Q: What are the target and the starting design?

A: The target is a DUF6894 domain-containing protein from Alphaproteobacteria, possibly just one domain of it, and the binder is a nanobody. All structures and effects on binding described here come from computation and await experimental testing.

Target: MAYTLMPLFFFNVFNDAVTMDDEGAELVDAQAARAHAVKNARSLAAECVLHGYFIASNRIEIEDENRVVVDTVRFDEAVDLRP

Starting nanobody: EVQLVESGGGLVQPGGSLRLSCAASGFTSDFYAMAWFRQAPGKEREGVSGIGWSGRRTYYADSVKGRFTISSDNAKNTVYLQMNSLRPEDTAVYYCARAFGFSRGILDEEQYDYWGKGTLVTVSS

Folding the sequences together gives this model.
Amino acid sequence: MAYTLMPLFFFNVFNDAVTMDDEGAELVDAQAARAHAVKNARSLAAECVLHGYFIASNRIEIEDENRVVVDTVRFDEAVDLRP
Amino acid sequence: EVQLVESGGGLVQPGGSLRLSCAASGFTSDFYAMAWFRQAPGKEREGVSGIGWSGRRTYYADSVKGRFTISSDNAKNTVYLQMNSLRPEDTAVYYCARAFGFSRGILDEEQYDYWGKGTLVTVSS
Repeated sequence: MAYTLMPLFFFNVFNDAVTMDDEGAELVDAQAARAHAVKNARSLAAECVLHGYFIASNRIEIEDENRVVVDTVRFDEAVDLRP
Repeated sequence: EVQLVESGGGLVQPGGSLRLSCAASGFTSDFYAMAWFRQAPGKEREGVSGIGWSGRRTYYADSVKGRFTISSDNAKNTVYLQMNSLRPEDTAVYYCARAFGFSRGILDEEQYDYWGKGTLVTVSS
């Protein structure tokens, strides 16, 4: 199966607000899309922690080019919480 | 702290070129649209050009299409505005702005939460 180009993924952010991605990014595969979402979830979570809070159920939903949700990264999945 | 710092402004002759830079710091995620606005003396601030968070979509005001090019270097958290074929009416203070998320009105200034202090561009003989 050959790539014609990199697939398009959309990153919708559910934190203090709902921010829908109408632009998307071309990434090599769904695993790359998840890695991108994890990086950004960690960055957003770090900003929350600087303000004194962390909301475990915040998430980034990843959609494919057909707007089908193919993955979801919760902030408590992106950040390894340790006792 | 969150900062946007513009640079590259200056005095240039009509027909000349300038490249503006907007360096962003203190922002922790990639999910930001960026835009350039300008304000000439005695006029309202207006949208010039914008770029989406992934760089796939670019936007231009009609008055600058074909002359200005926006681009981004996400590794350096910097957005550029290449301004060619400059005209006296391009004289203004140019501001960069950043908004979280994805905006249909990317040249609509009320969509933007973060603003730089501006850089002056003067196009004159």

Q: How does the nanobody sit?

A: All three CDR loops reach the target; numbering is sequential along each chain, not an antibody scheme. CDR1 lies along a target helix running through His36, Lys39, Asn40, Ser43, Leu44 and Glu47, and its Phe31 also reaches the strand residues Phe11, Val13 and Ile60. CDR2 hydrogen-bonds to an acidic target loop containing Asp21, Asp22, Glu23, Gly24 and Ala25. From CDR3, Phe100 rests against the target's Val13, Thr19 and Leu44, and Phe102 against Thr19, Met20 and Asp21.

Q: What happens with tyrosine in place of Ser29, in the binder's CDR1?

A: Predicted binding is essentially unchanged. The serine lies against the target's Leu44, whereas the tyrosine only grazes Asn40, and the binder's Trp53 loses its packing against Asp21. The large ring seems to find no useful surface. The starting design remains the incumbent, meaning the best so far.

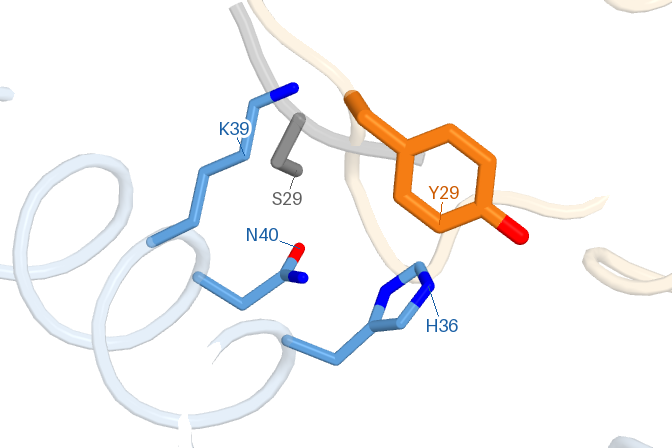
Tyrosine in place of Ser29 near His36, Lys39 and Asn40, with the old binder laid onto the new pose, the old side chain gray, the new one orange and target residues blue. The close-ups each come from a single predicted structure, whose polar contacts are dashed; the text goes by what most predictions agree on, which may be fewer bonds.

Q: And glycine in place of Ser54, in CDR2?

A: This candidate is strongly disfavored by the calculation. The serine hydrogen-bonds to the target's Glu23 and the backbone of Gly24, and sits against Ala25. With glycine, no reliable pose emerges. Removing the hydroxyl and adding flexibility probably both loosen CDR2's hold, and the change is dropped.

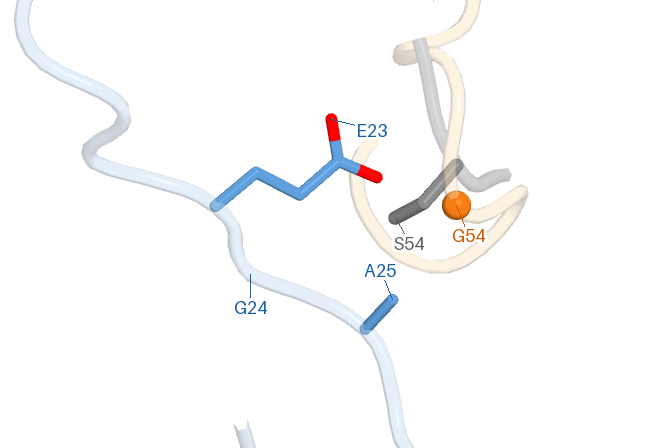
Glycine in place of Ser54, with the target's Glu23, Gly24 and Ala25.

Q: What about alanine in place of Gly52, in the same loop?

A: It underperforms badly in silico. The glycine only brushes the target's Glu23, yet adding a methyl group leaves the complex without a dependable arrangement. There may be no room for a side chain, or CDR2 may need a backbone shape that glycine permits. Gly52 stays.

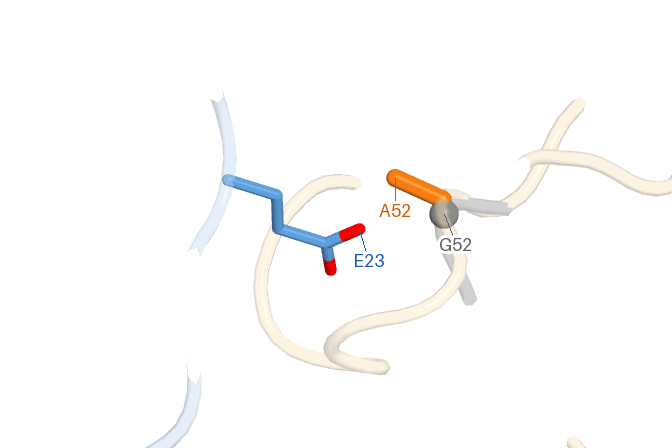
Alanine in place of Gly52 near the target's Glu23, with the variant laid onto the earlier design's pose.

Q: How does leucine in place of Gly101, in CDR3, fare?

A: The change is predicted to boost binding. Glycine makes only glancing contact with the target's Thr19, while leucine settles against it. A nonpolar side chain between the binder's Phe100 and Phe102 plausibly covers surface that glycine leaves open, and it may steady the loop. This candidate becomes the incumbent, carrying Leu101 forward.

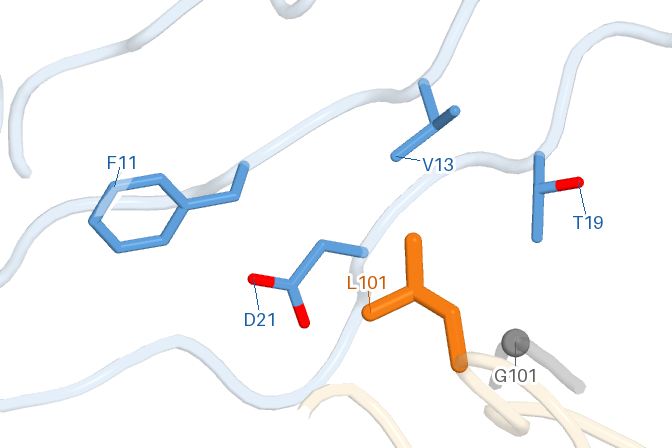
Leucine in place of Gly101, with the target's Phe11, Val13, Thr19 and Asp21.

Q: What does isoleucine in place of Asp30, in CDR1, do?

A: The calculation disfavors it. The aspartate hydrogen-bonds to the target's His36 and Asn40 and forms a salt bridge with Lys39. Isoleucine touches His36 and Asn40 and keeps the backbone bond to Asn40, and the binder's Phe31 gains one too. That apparently cannot replace a carboxylate on this polar stretch of helix, so Asp30 is kept.

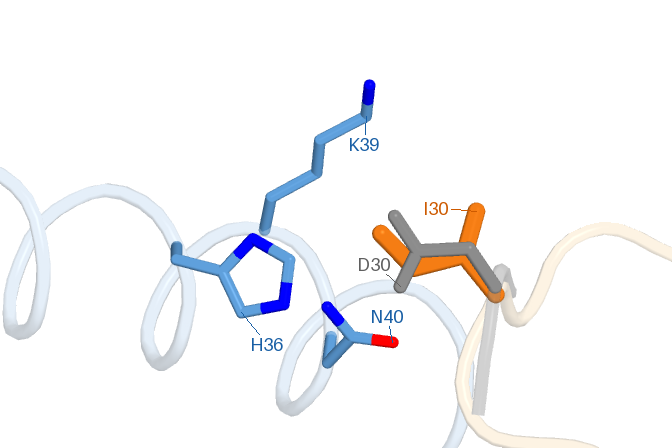
Isoleucine in place of Asp30, with the target's His36, Lys39 and Asn40.

Q: And alanine in place of Ser103, in CDR3?

A: It performs on a par with the incumbent in silico and is not adopted. Serine's hydrogen bond to the target's Asp22 disappears, and alanine makes no lasting contact. The bond seems to contribute little, perhaps because water can serve Asp22 equally well.

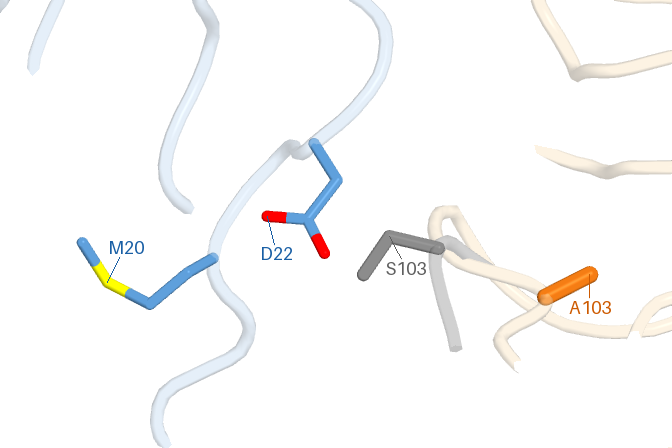
Alanine in place of Ser103, with the target's Met20 and Asp22.

Q: What comes of histidine in place of Trp53, in CDR2?

A: Predicted binding holds about steady. Tryptophan spreads across the target's Phe11, Asp21, Glu23, Gly24, Ala25 and His36. Histidine packs only against Asp21 and Glu23, but preserves the hydrogen bond to Asp21 and the backbone bond to Glu23. Elsewhere, the binder's Phe31 loses touch with His36, while its Arg56 gains packing and a salt bridge with Glu26, which may offset the smaller ring. The incumbent keeps Trp53.

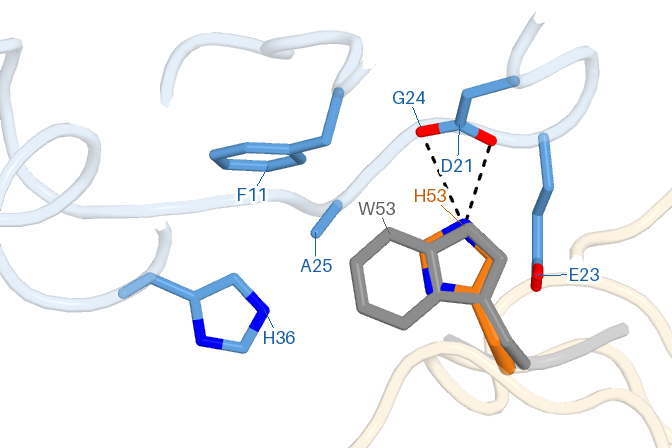
Histidine in place of Trp53, with the target's Phe11, Asp21, Glu23, Gly24, Ala25 and His36.

Q: What about histidine in place of Ser103?

A: The calculation has no real preference, so serine stays. Histidine gives up the hydrogen bond to the target's Asp22 and merely skims that residue and Thr19. Since both a small side chain and a ring are tolerated, the position looks peripheral.

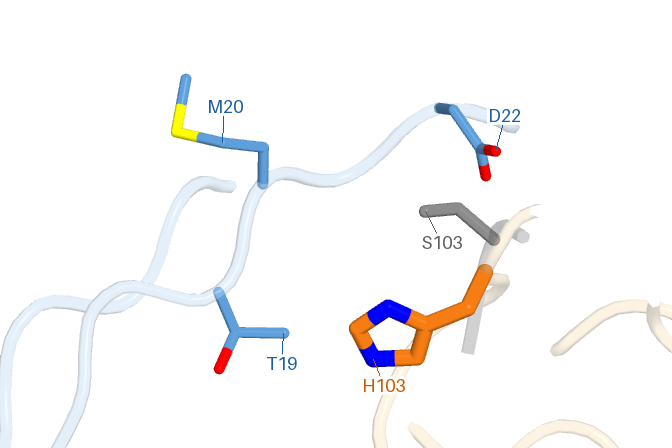
Histidine in place of Ser103, with the target's Thr19, Met20 and Asp22.

Q: How does serine in place of Ala33, in CDR1, compare?

A: It outperforms the incumbent in silico. Neither residue makes sustained contact with the target, so the contacts do not explain the gain. An effect on the nanobody's own loops is possible, but that is conjecture. The new incumbent carries both Ser33 and Leu101.

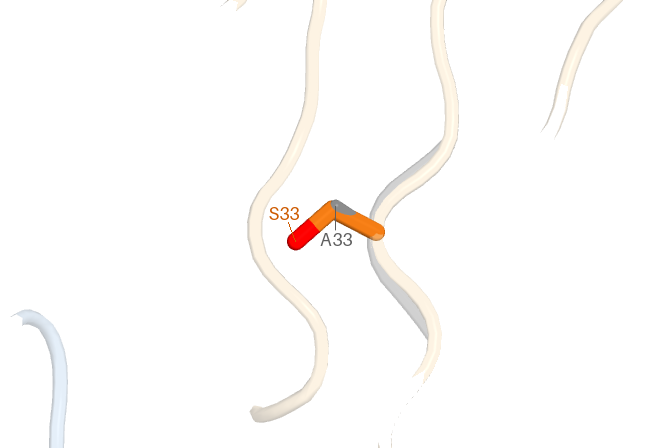
Serine in place of Ala33, with no target residue near enough to be drawn.

Q: And glutamine in place of Trp53?

A: This is predicted to diminish binding sharply. Tryptophan covers the target's Phe11, His36 and part of the acidic loop while hydrogen-bonding to Asp21; glutamine yields no trustworthy pose. Glutamine can also donate a hydrogen bond, so the earlier tolerance of histidine suggests that a rigid, flat ring matters as well. Trp53 remains.

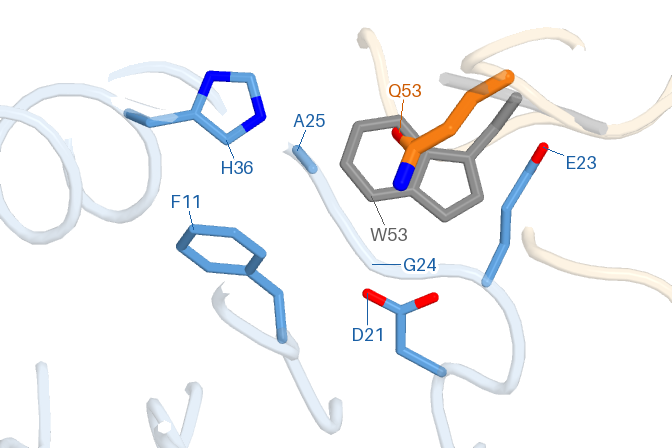
Glutamine in place of Trp53, with the target's Phe11, Asp21, Glu23, Gly24, Ala25 and His36.

Q: What happens with asparagine in place of Ser54?

A: The candidate underperforms by a wide margin in silico and is set aside. Asparagine retains the backbone bond to the target's Glu23, the bond to Gly24's backbone and the contact with Ala25. However, serine's side-chain hydrogen bond to Glu23 gives way to simple packing, and the binder's Leu101 loses contact with Asp21. The site seems to suit a compact hydroxyl better than a longer amide.

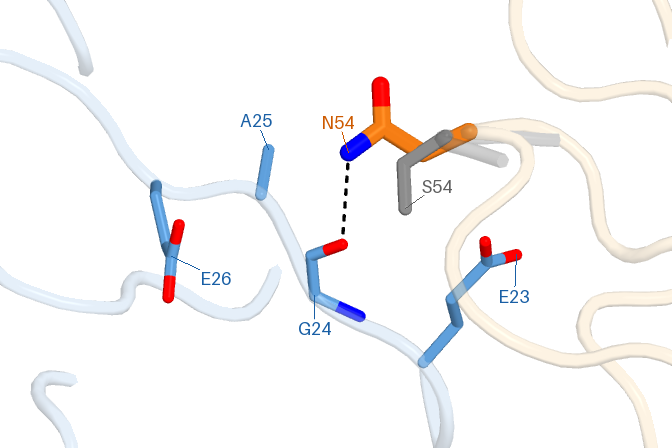
Asparagine in place of Ser54, with the target's Glu23, Gly24, Ala25 and Glu26.

Q: What about glutamate in place of Gln111, in CDR3?

A: The change is neutral in the calculation and is not carried forward. Neither side chain has a persistent contact with the target, so the added negative charge is probably too far from the acidic loop to matter.

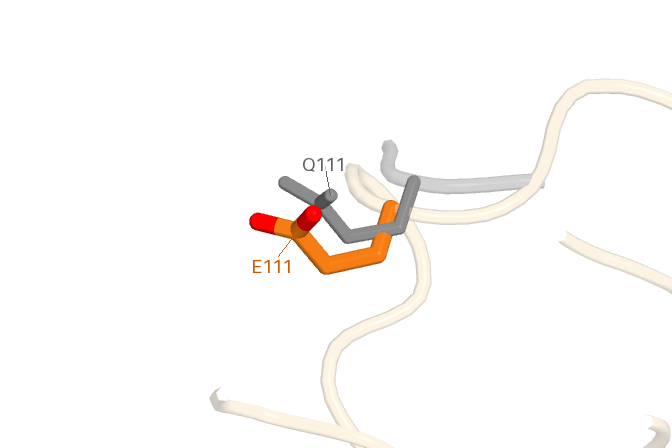
Glutamate in place of Gln111, with no target residue within drawing range.

Q: How does proline in place of Leu101 fare?

A: It is predicted to diminish binding. In the incumbent, leucine reaches the target's Val13, Thr19 and Asp21. Proline keeps only Thr19, and the neighboring Phe100 comes away from Val13 and Thr19. The binder gains hydrogen bonds from Thr28 to Ser43 and from Phe31's backbone to Asn40, plus a salt bridge from Arg57 to Asp22, but these apparently do not repay the lost packing. Leucine stays.

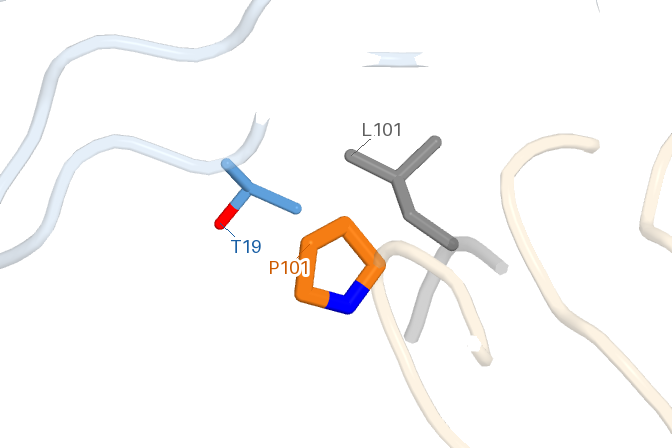
Proline in place of Leu101 beside the target's Thr19, with the old binder laid onto the new pose.

Q: And histidine in place of Leu101?

A: The calculation disfavors it heavily. Histidine still meets the target's Thr19 and Asp21 and even hydrogen-bonds to Asp21, while the binder's Arg57 gains a salt bridge with Asp22. But contact with Val13 is lost, as it is with proline. The position seems to want nonpolar reach more than extra polar bonds, and Leu101 is retained.

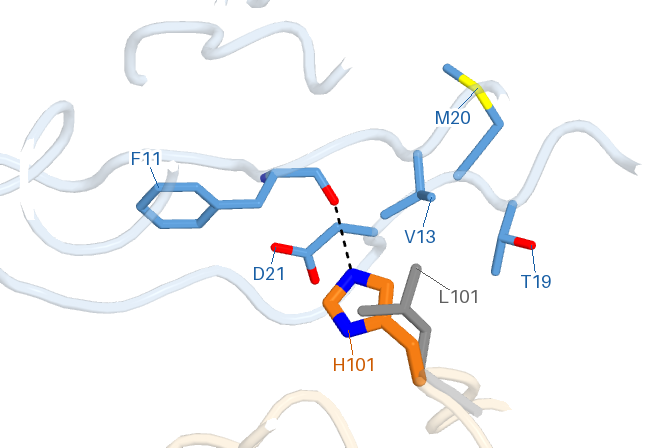
Histidine in place of Leu101, with the target's Phe11, Val13, Thr19, Met20 and Asp21.

Q: What does glycine in place of Ser54 do now that Ser33 and Leu101 are present?

A: It underperforms in silico, though less severely than on the starting design. This time a pose forms, but glycine only skirts the target's Glu23, Gly24 and Ala25, with none of serine's hydrogen bonds. The rest of the interface may cushion the loss, but Ser54 keeps its place.

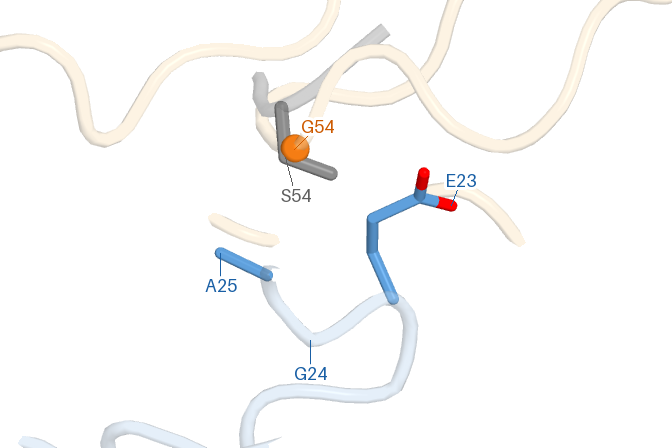
Glycine in place of Ser54 in the design carrying Ser33 and Leu101, with the target's Glu23, Gly24 and Ala25.

Q: What about histidine in place of Gly52?

A: Predicted binding is greatly diminished. Glycine's light touch on the target's Glu23 gives way to a complex that cannot be placed with confidence. Together with the alanine result, this suggests that glycine's value lies in its lack of a side chain. The incumbent stands.

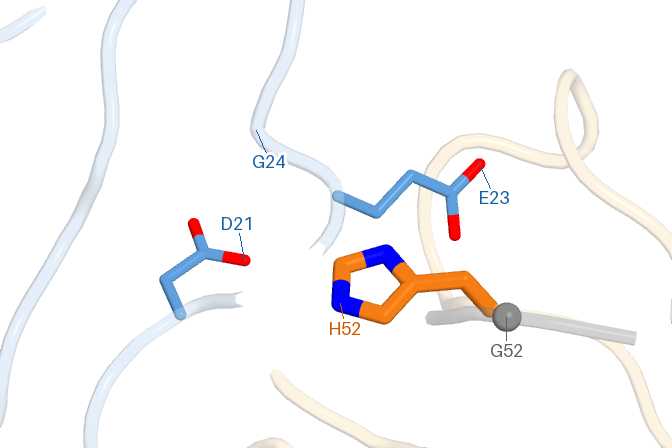
Histidine in place of Gly52, with the target's Asp21, Glu23 and Gly24.

Q: How does isoleucine in place of Phe31, in CDR1, compare?

A: It is strongly disfavored by the calculation and is discarded. Phenylalanine nestles among the target's Phe11, Val13, His36, Asn40 and Ile60. Isoleucine reaches only Phe11 and Asn40, adding a backbone bond to the latter. The binder's Ser54 gains packing against Glu23, but Phe100 loses Thr19 and Leu101 loses Asp21. The shorter, branched side chain probably underfills the pocket and unsettles CDR3.

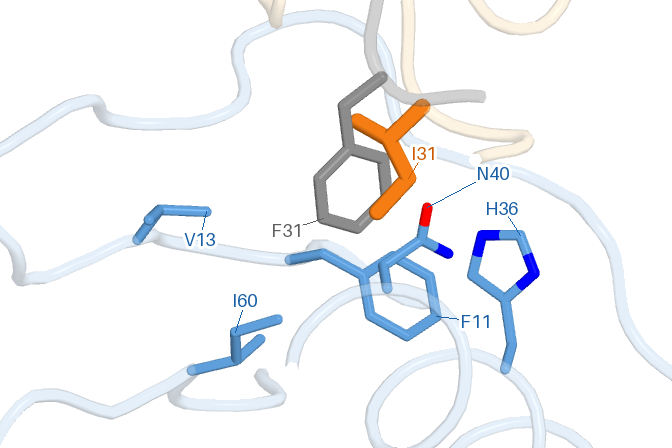
Isoleucine in place of Phe31, with the target's Phe11, Val13, His36, Asn40 and Ile60.

Q: And histidine in place of Phe31?

A: This candidate falls far behind the incumbent in silico, and no credible pose is found. Histidine offers a ring, but a smaller, polar one, likely a poor match for the target's Phe11, Val13 and Ile60. The pocket appears to need both size and nonpolar character, so Phe31 stays.

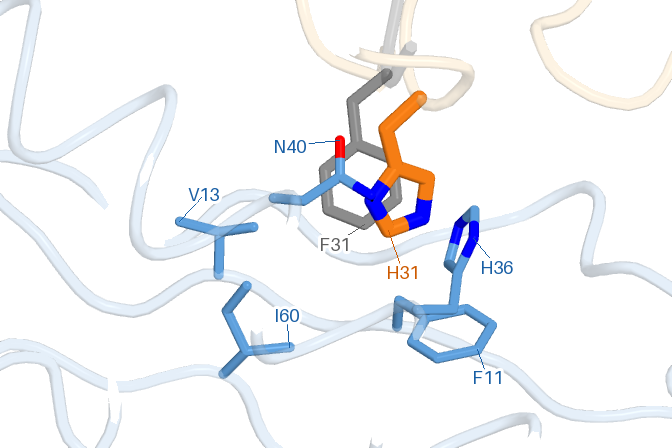
Histidine in place of Phe31, with the target's Phe11, Val13, His36, Asn40 and Ile60.

Q: What comes of leucine in place of Arg56, in CDR2?

A: Predicted binding barely moves, and the incumbent is unchanged. Leucine loses arginine's contact with the target's Leu8 and its side-chain hydrogen bond to Glu23's backbone. It keeps its own backbone bond to Glu23 and lies against Glu23, Ala25 and Glu26. Even beside this acidic loop, the positive charge seems dispensable.

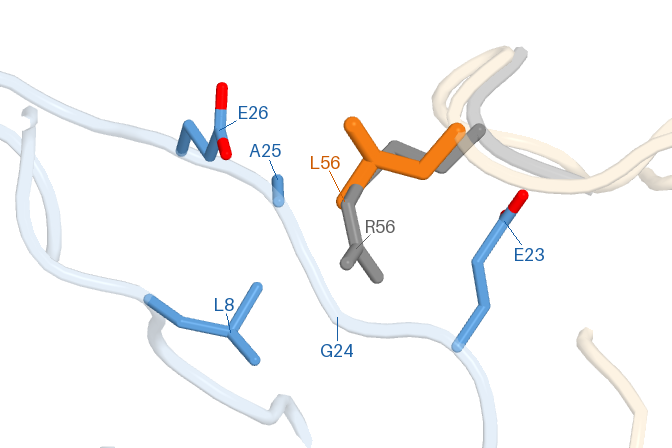
Leucine in place of Arg56, with the target's Leu8, Glu23, Gly24, Ala25 and Glu26.

Q: Which design is best overall?

A: The one with serine in place of Ala33 and leucine in place of Gly101. It far outperforms the starting design in silico, although confidence in its predicted interface is only moderate.

Final nanobody: EVQLVESGGGLVQPGGSLRLSCAASGFTSDFYSMAWFRQAPGKEREGVSGIGWSGRRTYYADSVKGRFTISSDNAKNTVYLQMNSLRPEDTAVYYCARAFLFSRGILDEEQYDYWGKGTLVTVSS

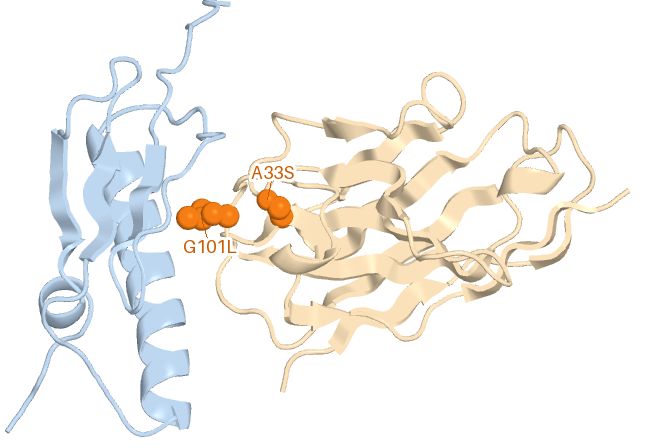
The whole final complex, with the target pale blue, the binder pale orange and the side chains that differ from the start shown as orange spheres.

Q: What does this target want from a binder?

A: The predictions favor nonpolar packing alongside well-placed hydrogen bonds. Binder position 31 needs a large, nonpolar ring for the pocket lined by the target's Phe11, Val13 and Ile60. Position 101 does best with leucine, joining the binder's Phe100 over the target's Val13 and Thr19. At position 30, aspartate is preferred to isoleucine for bonding to the helix residues His36 and Asn40.

Against the acidic loop, the predictions favor glycine at binder position 52, a ring that can hydrogen-bond to the target's Asp21 at 53, and serine at 54 to engage Glu23 and Gly24. Serine is also favored at 33, for reasons the contacts do not reveal. Positions 29, 56, 103 and 111 tolerate the changes tried, without gain.

The calculations argue against adding a side chain at 52, giving up the ring at 53, shrinking or enlarging Ser54, and putting smaller or more polar residues at 31 or 101. At those two nonpolar positions, new hydrogen bonds or salt bridges are not predicted to make up for lost packing.